# Side-chain swaps in a minibinder against a bacterial PH domain-containing protein

A leucine just past the end of a helix marked the binding site on the target, a bacterial PH domain-containing protein. Two strands of a 63-residue starting minibinder placed side chains against it, and one of them also paired with a nearby target strand. All structures and changes in binding were computed, and none was confirmed by measurement.

Target sequence: MHITKVRARDVRRDKHADRVSGVLLLETESGQISLNVTAPAKEASDDALWLDALRQLRRLPEFRRDVTRITLAASALDGMCAEA

Starting binder: MRVIELSKEDNVYLVEDDDGKPIMKFYVDGDIFIQFIFNPKNIPKEDLEEAERLAEEVRRELQ

Predicted complex (target, then binder):
Amino acid sequence: MHITKVRARDVRRDKHADRVSGVLLLETESGQISLNVTAPAKEASDDALWLDALRQLRRLPEFRRDVTRITLAASALDGMCAEA
Amino acid sequence: MRVIELSKEDNVYLVEDDDGKPIMKFYVDGDIFIQFIFNPKNIPKEDLEEAERLAEEVRRELQ
Repeated sequence: MHITKVRARDVRRDKHADRVSGVLLLETESGQISLNVTAPAKEASDDALWLDALRQLRRLPEFRRDVTRITLAASALDGMCAEA
Repeated sequence: MRVIELSKEDNVYLVEDDDGKPIMKFYVDGDIFIQFIFNPKNIPKEDLEEAERLAEEVRRELQ
């Protein structure tokens, strides 16, 4: 699986839990992946949200054996949280 | 539109339109909810929205 772009949508901060959550949309050669992500607000960066997505992707049957099958284009994470 | 359980063991479900065309495959396992949309350019927006609603309903029932 080769991911060409990652976009964040509906990013919200939960002040009570001090967490950030959102939806990541992963553009791939064969389709689009959508998943809900969350991270502690202290650590809420593009990398932290992506790492939560990667944690979930590793649970898929396709990737349980070898997560290195997931690849990113060099600029895939650029501007992930930029508001459109 | 209908939801088909592909694998209980892998927690994988398929959403098909009324003609049996695959729209979405999704995975539900506790806090994990991942949607894979086949060829989104070829699927009407309203069908994608309905598939998302059905997937959310399944996730809710499994909790």

The binder's fourth strand made backbone hydrogen bonds to target Gln32 and Ser34. Binder Ile34 and Tyr27 met the leucine, Leu60, while binder Asp29 and Asp10 formed salt bridges with target Arg59 and Arg64, respectively. Each round was made from, and compared with, the best design so far, called the working design.

## The paired strands

Round 1 swapped binder Val12 to Ile and Gln35 to Arg, and predicted affinity improved over the start. On the second strand, the larger Ile12 rested against target Pro61, which valine had only grazed. On the fourth, Arg35 kept the backbone pairing with target Ser34, packed against it and added hydrogen bonds to Ser34 and Asn36. Binder Lys25 and Tyr27 lost their polar contacts with target Glu62. Either swap could have supplied the gain, and both were carried forward.

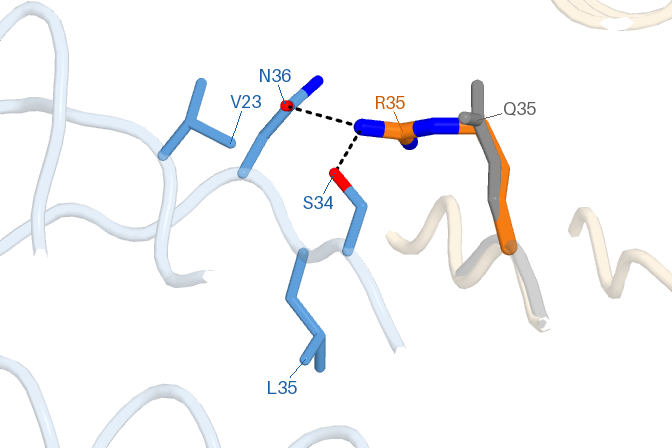
Binder Gln35 to Arg, with the old side chain in gray, the new one in orange, and target Val23, Ser34, Leu35 and Asn36 in blue. In every panel, a dashed line is a polar contact in that particular model; the text counts only contacts that most of the models share.

Round 2 swapped binder Phe36 to Arg and the binder's own Arg59 to His, a pair predicted to be about neutral for binding. Phe36 had lain against target Ser30, Gly31 and Ile33. Arginine retained Ile33, hydrogen-bonded to Ser30 and formed a salt bridge with Glu62, perhaps trading aromatic packing for polar contacts of similar worth. In the binder's helix, position 59 lost a faint contact with target Asn36. Neither swap was kept.

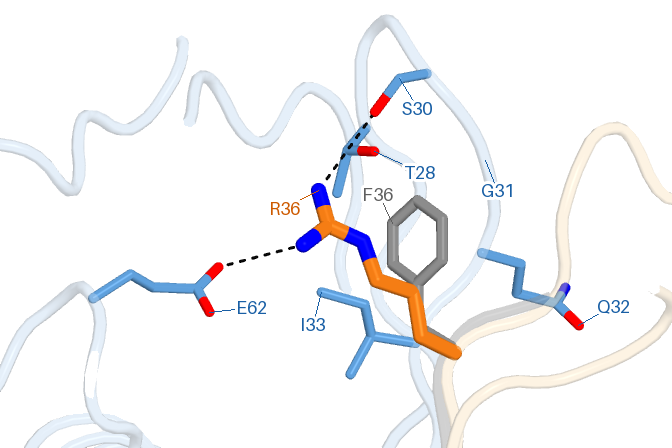
Binder Phe36 to Arg, with target Ser30, Gly31, Ile33 and Glu62.

Round 3 swapped binder Phe33 to His and Phe36 to Trp, with an unfavorable predicted effect. His33 skimmed the same target residues as phenylalanine. Trp36 held target Ile33 and reached Leu60, but left Ser30 and Gly31. The larger ring may have fitted that loop poorly, although its effect could not be separated from that of His33. The working design stood.

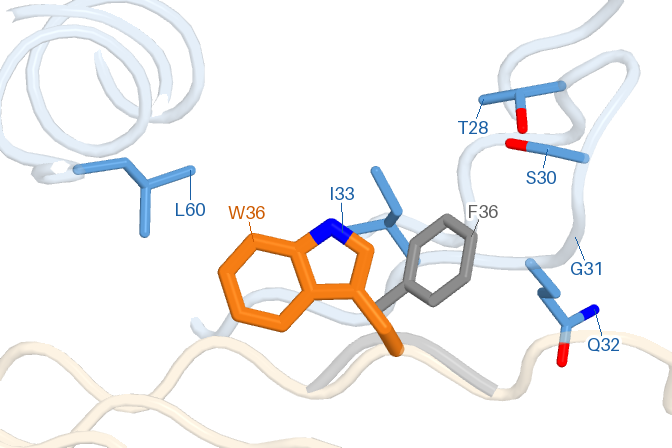
Binder Phe36 to Trp, with target Ser30, Gly31, Ile33 and Leu60.

## The target helix and adjoining hydrophobic patch

Round 4 swapped binder Asp31 to Val, and predicted affinity declined. This loop aspartate had formed a salt bridge with Arg55 on the target helix, whereas the nonpolar valine found no lasting contact. Binder Lys25 regained its salt bridge with target Glu62, but that apparently did not make up for the loss. Asp31 stayed.

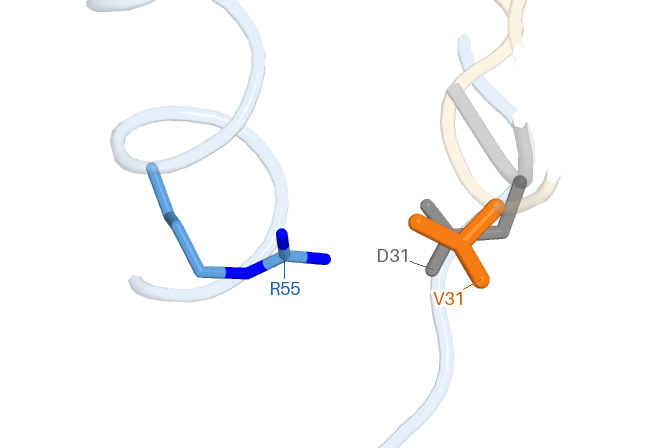
Binder Asp31 to Val, with target Arg55.

Round 5 swapped binder Ile34 to Asp and Asn39 to Leu, which the model found highly detrimental to binding. Ile34 had nestled among target Leu35, Gln56, Leu57 and Leu60, while loop residue Asn39 only brushed Ser30 and Gly31. The variant could not be placed reliably on the target and was dropped. The cost of burying a charge among three leucines was a likely cause, though Leu39 may have contributed.

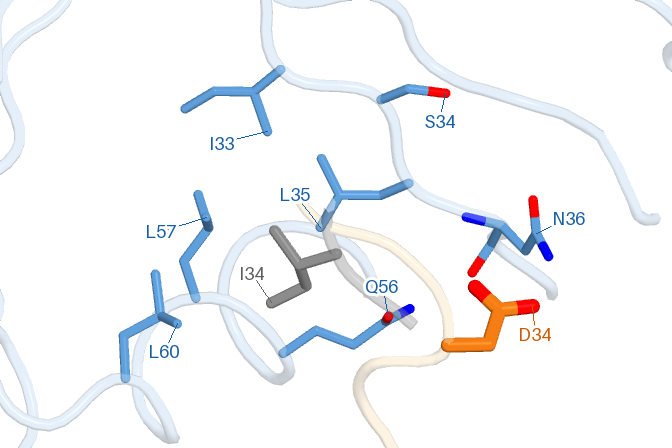
Binder Ile34 to Asp, laid onto the earlier design's pose, with target Leu35, Gln56, Leu57 and Leu60.

Round 6 swapped binder Ile32 to Thr and Phe33 to Ser, and the prediction was unfavorable. Ile32, early in the fourth strand, had packed against target Gln56 and Arg59. Threonine kept the first contact and replaced the second with a hydrogen bond. Ser33 made a backbone hydrogen bond to target Gln56 in place of phenylalanine's glancing contacts. Smaller polar side chains may have given up more in packing than these bonds returned, and both were discarded.

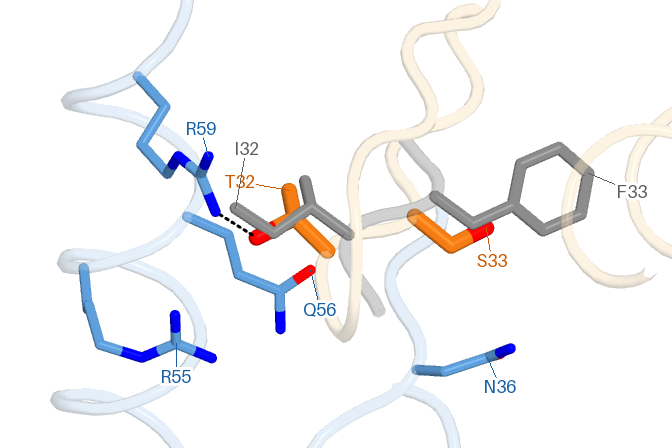
Binder Ile32 to Thr and Phe33 to Ser, with target Asn36, Arg55, Gln56 and Arg59.

## The flanking target loops and neighboring strand

Round 7 swapped binder Phe36 to His and Phe38 to Pro, and computed affinity rose above that of the working design. His36 still packed against target Ser30 and Ile33, and although it left Gly31, it hydrogen-bonded to the Ser30 backbone, which a phenyl ring cannot do. Position 38 touched the target only lightly before and after, but proline may have stiffened the binder loop. Binder Tyr27 gained packing against target Pro61, and Arg35 lost a hydrogen bond to Ser34. Both swaps were adopted, their separate contributions unknown.

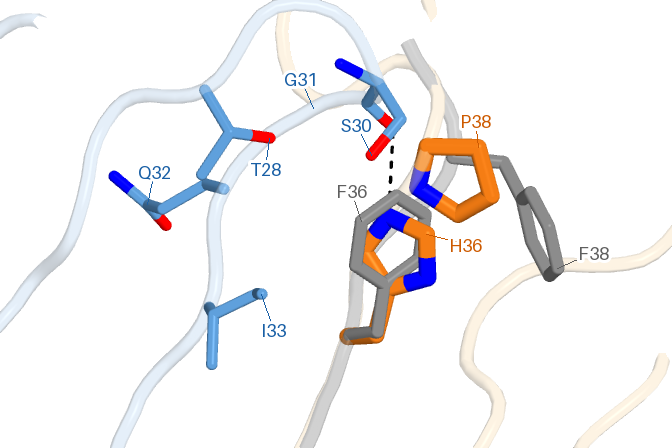
Binder Phe36 to His and Phe38 to Pro, with target Ser30, Gly31, Gln32 and Ile33.

Round 8 swapped binder Tyr27 to Gln and Pro40 to Ser, and for predicted binding this was very detrimental. From the third strand, Tyr27 had covered target Leu60 and Pro61 and hydrogen-bonded to the Arg59 backbone. Glutamine retained only Leu60. Loop position 40 remained marginal to target Gln32, and binder Arg35 gained a hydrogen bond to the Ser34 backbone. The losses at position 27 seemed the likelier cause, and neither swap was retained.

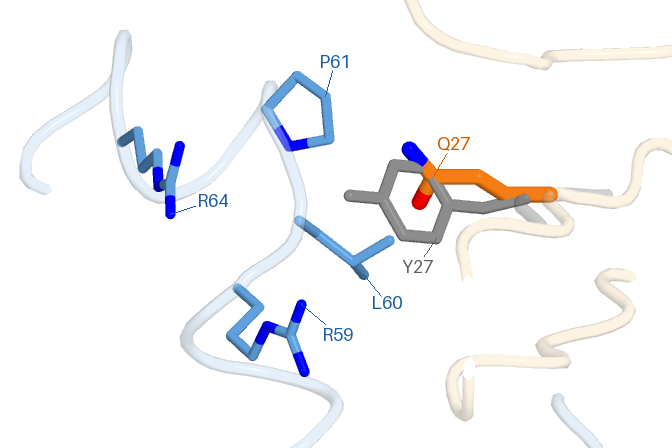
Binder Tyr27 to Gln, with target Arg59, Leu60, Pro61 and Arg64.

Round 9 swapped binder Arg35 to Glu and His36 to Tyr, with a strongly unfavorable computed effect. The old residues had engaged target Ser34, Asn36, Ser30 and Ile33, but the variant had no dependable bound arrangement from which to read new contacts. The charge reversal, the larger ring or both may have disturbed the strand pairing. The pair was set aside.

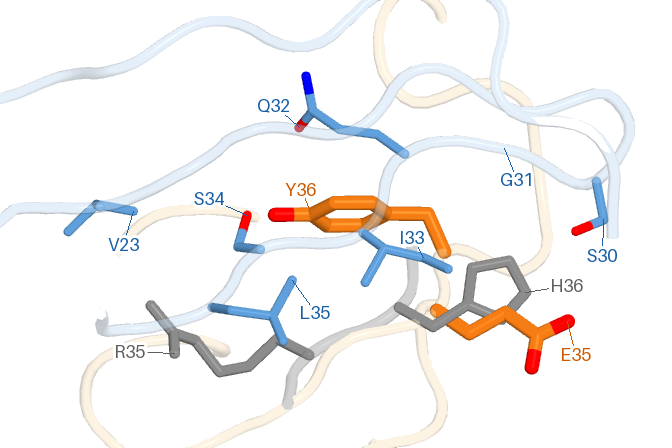
Binder Arg35 to Glu and His36 to Tyr, laid onto the earlier design's pose, with target Ser30, Ile33 and Ser34.

Round 10 swapped binder Tyr27 to Asp and Asp31 to Lys, and predicted affinity fell steeply. Asp27 kept target Leu60 but lost Arg59 and Pro61. Lys31 gave up the salt bridge with target Arg55 and merely grazed Gln56. A carboxylate beside a leucine and a positive charge near an arginine were both plausible liabilities. The working design was unchanged.

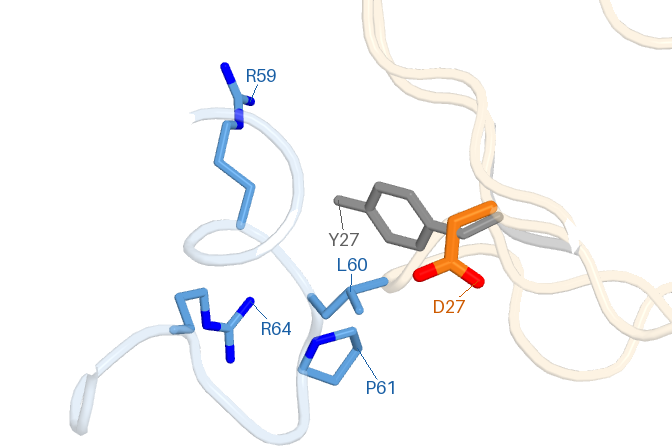
Binder Tyr27 to Asp, with target Arg59, Leu60, Pro61 and Arg64.

Round 11 swapped binder Tyr27 to Lys, which was predicted to benefit binding. Lysine lost tyrosine's hydrogen bond and its contact with target Pro61, but lay against Arg59 and Leu60, presumably through its long hydrocarbon stem. Elsewhere, binder Asp10 gained a salt bridge with target Arg64, Ile12 gained packing against Pro61, and Phe33 paired its backbone with that of Asn36. A flexible side chain may have let the wider interface settle, despite the nearby positive charge. Lys27 entered the working design.

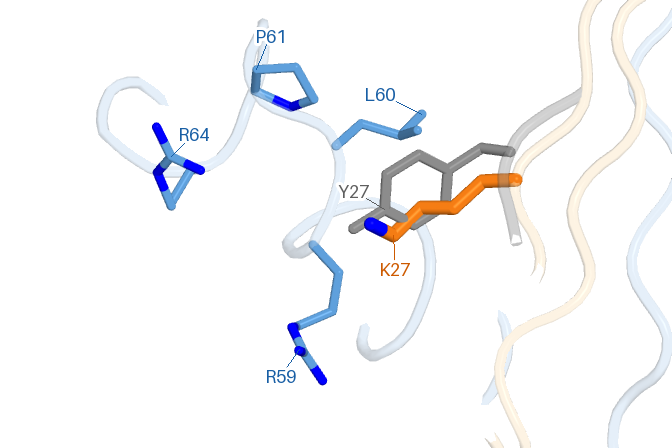
Binder Tyr27 to Lys, with target Arg59, Leu60, Pro61 and Arg64.

## The binder's third and fourth strands and their connecting loop

Round 12 swapped binder Asp31 to Gln and Arg35 to Gln, a strongly unfavorable combination in the model. Gln31 lost the salt bridge with target Arg55 and scarcely reached Gln56. Gln35 kept the backbone pairing and hydrogen-bonded to target Ser34, but lacked arginine's packing there and its bond to Asn36. Losses at the helix and strand may have added up, and neither swap was kept.

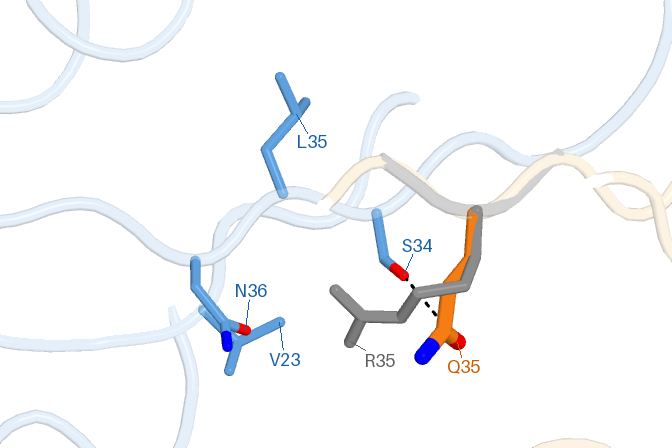
Binder Arg35 to Gln, with target Val23, Ser34, Leu35 and Asn36.

Round 13 swapped binder Lys27 to Ile, and modelled affinity declined. Isoleucine lost target Arg59 and only brushed Leu60 and Pro61, while binder Ile12 also lost its packing against Pro61. Reach appeared to matter more here than hydrophobicity, since only lysine and tyrosine had engaged Arg59. Lys27 remained.

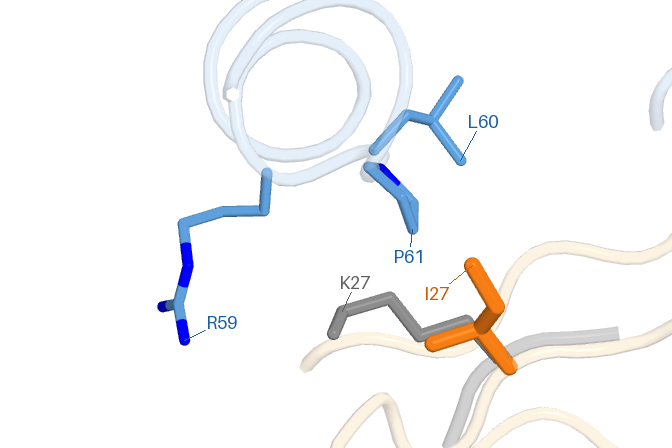
Binder Lys27 to Ile, with target Arg59, Leu60 and Pro61.

Round 14 swapped binder Phe33 to Tyr, and as far as predicted binding went, it was roughly neutral. Both residues packed against target Asn36 and made the same backbone hydrogen bonds to Asn36 and Gln56. The added hydroxyl apparently found no partner on the target, and Phe33 was retained.

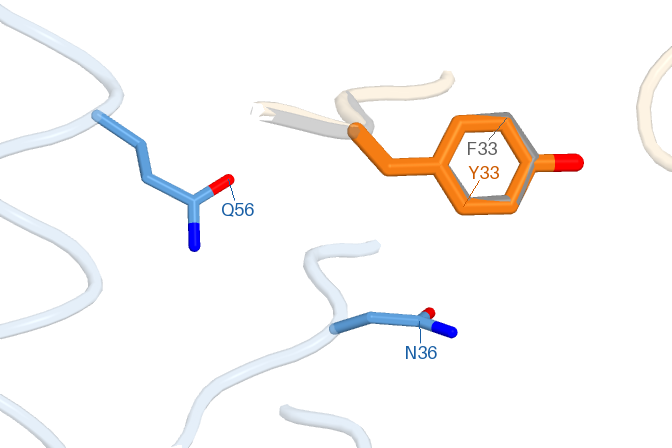
Binder Phe33 to Tyr, with target Asn36 and Gln56.

Round 15 swapped binder Ile32 to Trp, and the predicted effect was highly unfavorable. Tryptophan kept isoleucine's contacts with target Gln56 and Arg59 and added Leu60. However, binder Asp10 lost its salt bridge with target Arg64, Ile12 its packing against Pro61, and Lys27 its packing against Arg59. The bulky ring probably pushed neighboring parts of the binder away, and it was not adopted.

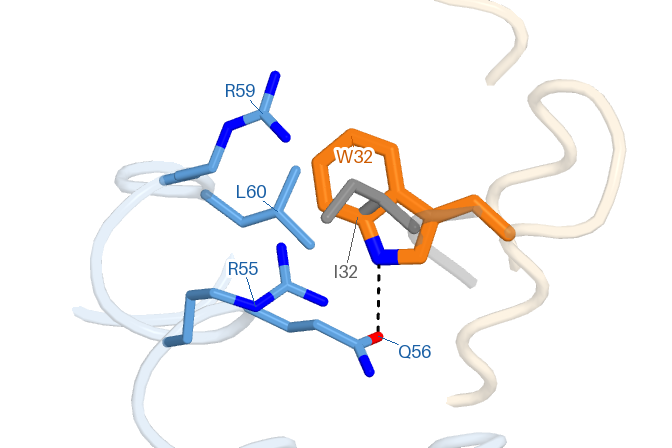
Binder Ile32 to Trp, with target Arg55, Gln56, Arg59 and Leu60.

Round 16 swapped binder Phe33 to Ser and Arg35 to Tyr, and computed affinity dropped far below that of the working design. The old residues had paired with target Asn36 and Ser34 and packed against them. No trustworthy complex emerged, so contacts could not explain the drop, though weakened strand pairing was plausible. Both swaps were discarded.

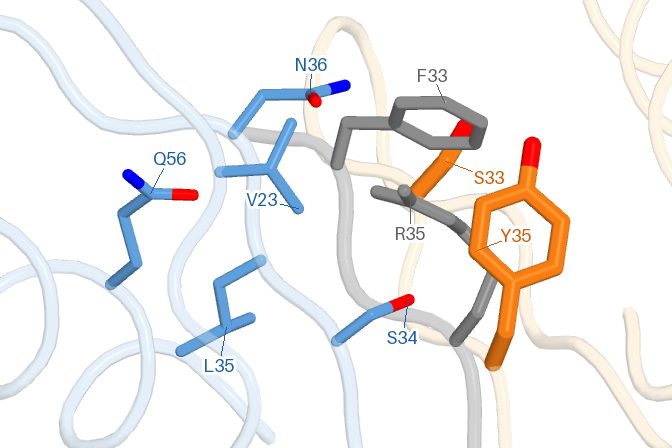
Binder Arg35 to Tyr and Phe33 to Ser, with target Ser34, Asn36 and Gln56.

Round 17 swapped binder Arg35 to Gln and Ile37 to Glu, which was predicted to be severely detrimental to binding. These positions had paired with target Ser34 and Gln32, but the variant's placement was uncertain. Gln35 had supported pairing in the starting design, so suspicion fell partly on Glu37, as glutamate favors strands less than isoleucine does. Its effect was not isolated, and the pair was dropped.

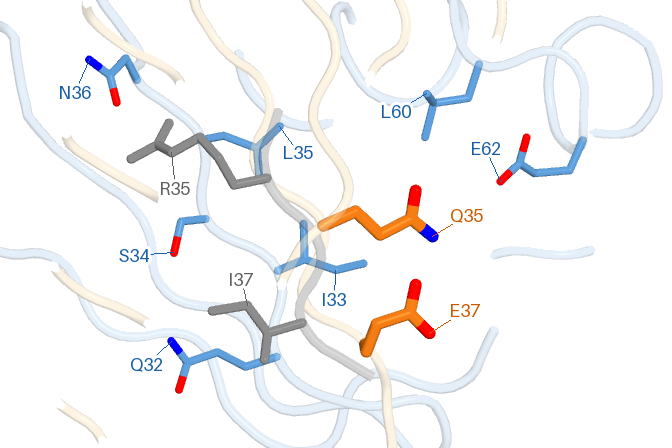
Binder Arg35 to Gln and Ile37 to Glu, laid onto the earlier design's pose, with target Gln32, Ser34 and Asn36.

Round 18 swapped binder Asp31 to Thr, with essentially no predicted effect. A hydrogen bond to target Arg55 replaced the salt bridge, and binder Asp29 lost its salt bridge with target Arg59. Valine, lysine and glutamine had all lost Arg55, suggesting that a polar contact with it mattered more than a negative charge. Asp31 stayed.

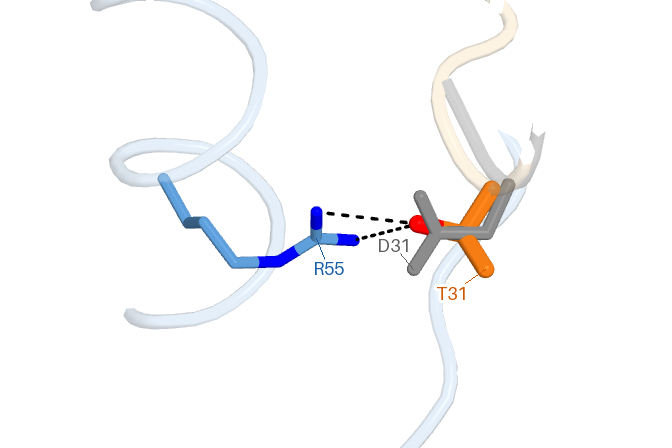
Binder Asp31 to Thr, with target Arg55.

## The whole interface

The best design came from round 11 and was predicted to bind far better than the start, with a confidently modelled interface. It carried Val12 to Ile, Tyr27 to Lys, Gln35 to Arg, Phe36 to His and Phe38 to Pro.

Final binder: MRVIELSKEDNIYLVEDDDGKPIMKFKVDGDIFIRHIPNPKNIPKEDLEEAERLAEEVRRELQ

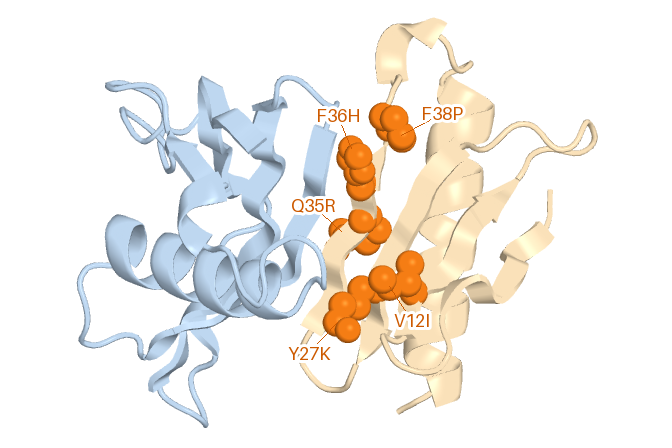
The final complex, with the target in pale blue, the binder in pale orange and side chains that differ from the start as orange spheres.

The predictions favored a binder strand whose positions 33, 35 and 37 paired with target Asn36, Ser34 and Gln32. Along it, they favored isoleucine at 34 against the target's leucines, a moderately sized hydrophobic residue at 32, and phenylalanine or tyrosine at 33. Arginine at 35, histidine at 36, isoleucine at 37 and proline at 38 completed this stretch, although the evidence for these, as for 34, came only from paired swaps.

Around the strand, the predictions favored a side chain at binder position 27 long enough to reach target Arg59 and Leu60, and aspartate or threonine at 31 to engage Arg55. Binder Asp10 and Ile12 covered the target loop at Arg64 and Pro61. The models argued against tryptophan at 32, isoleucine at 27 and losing the Arg55 contact, and, less directly, against acidic residues at 34, 35 or 37.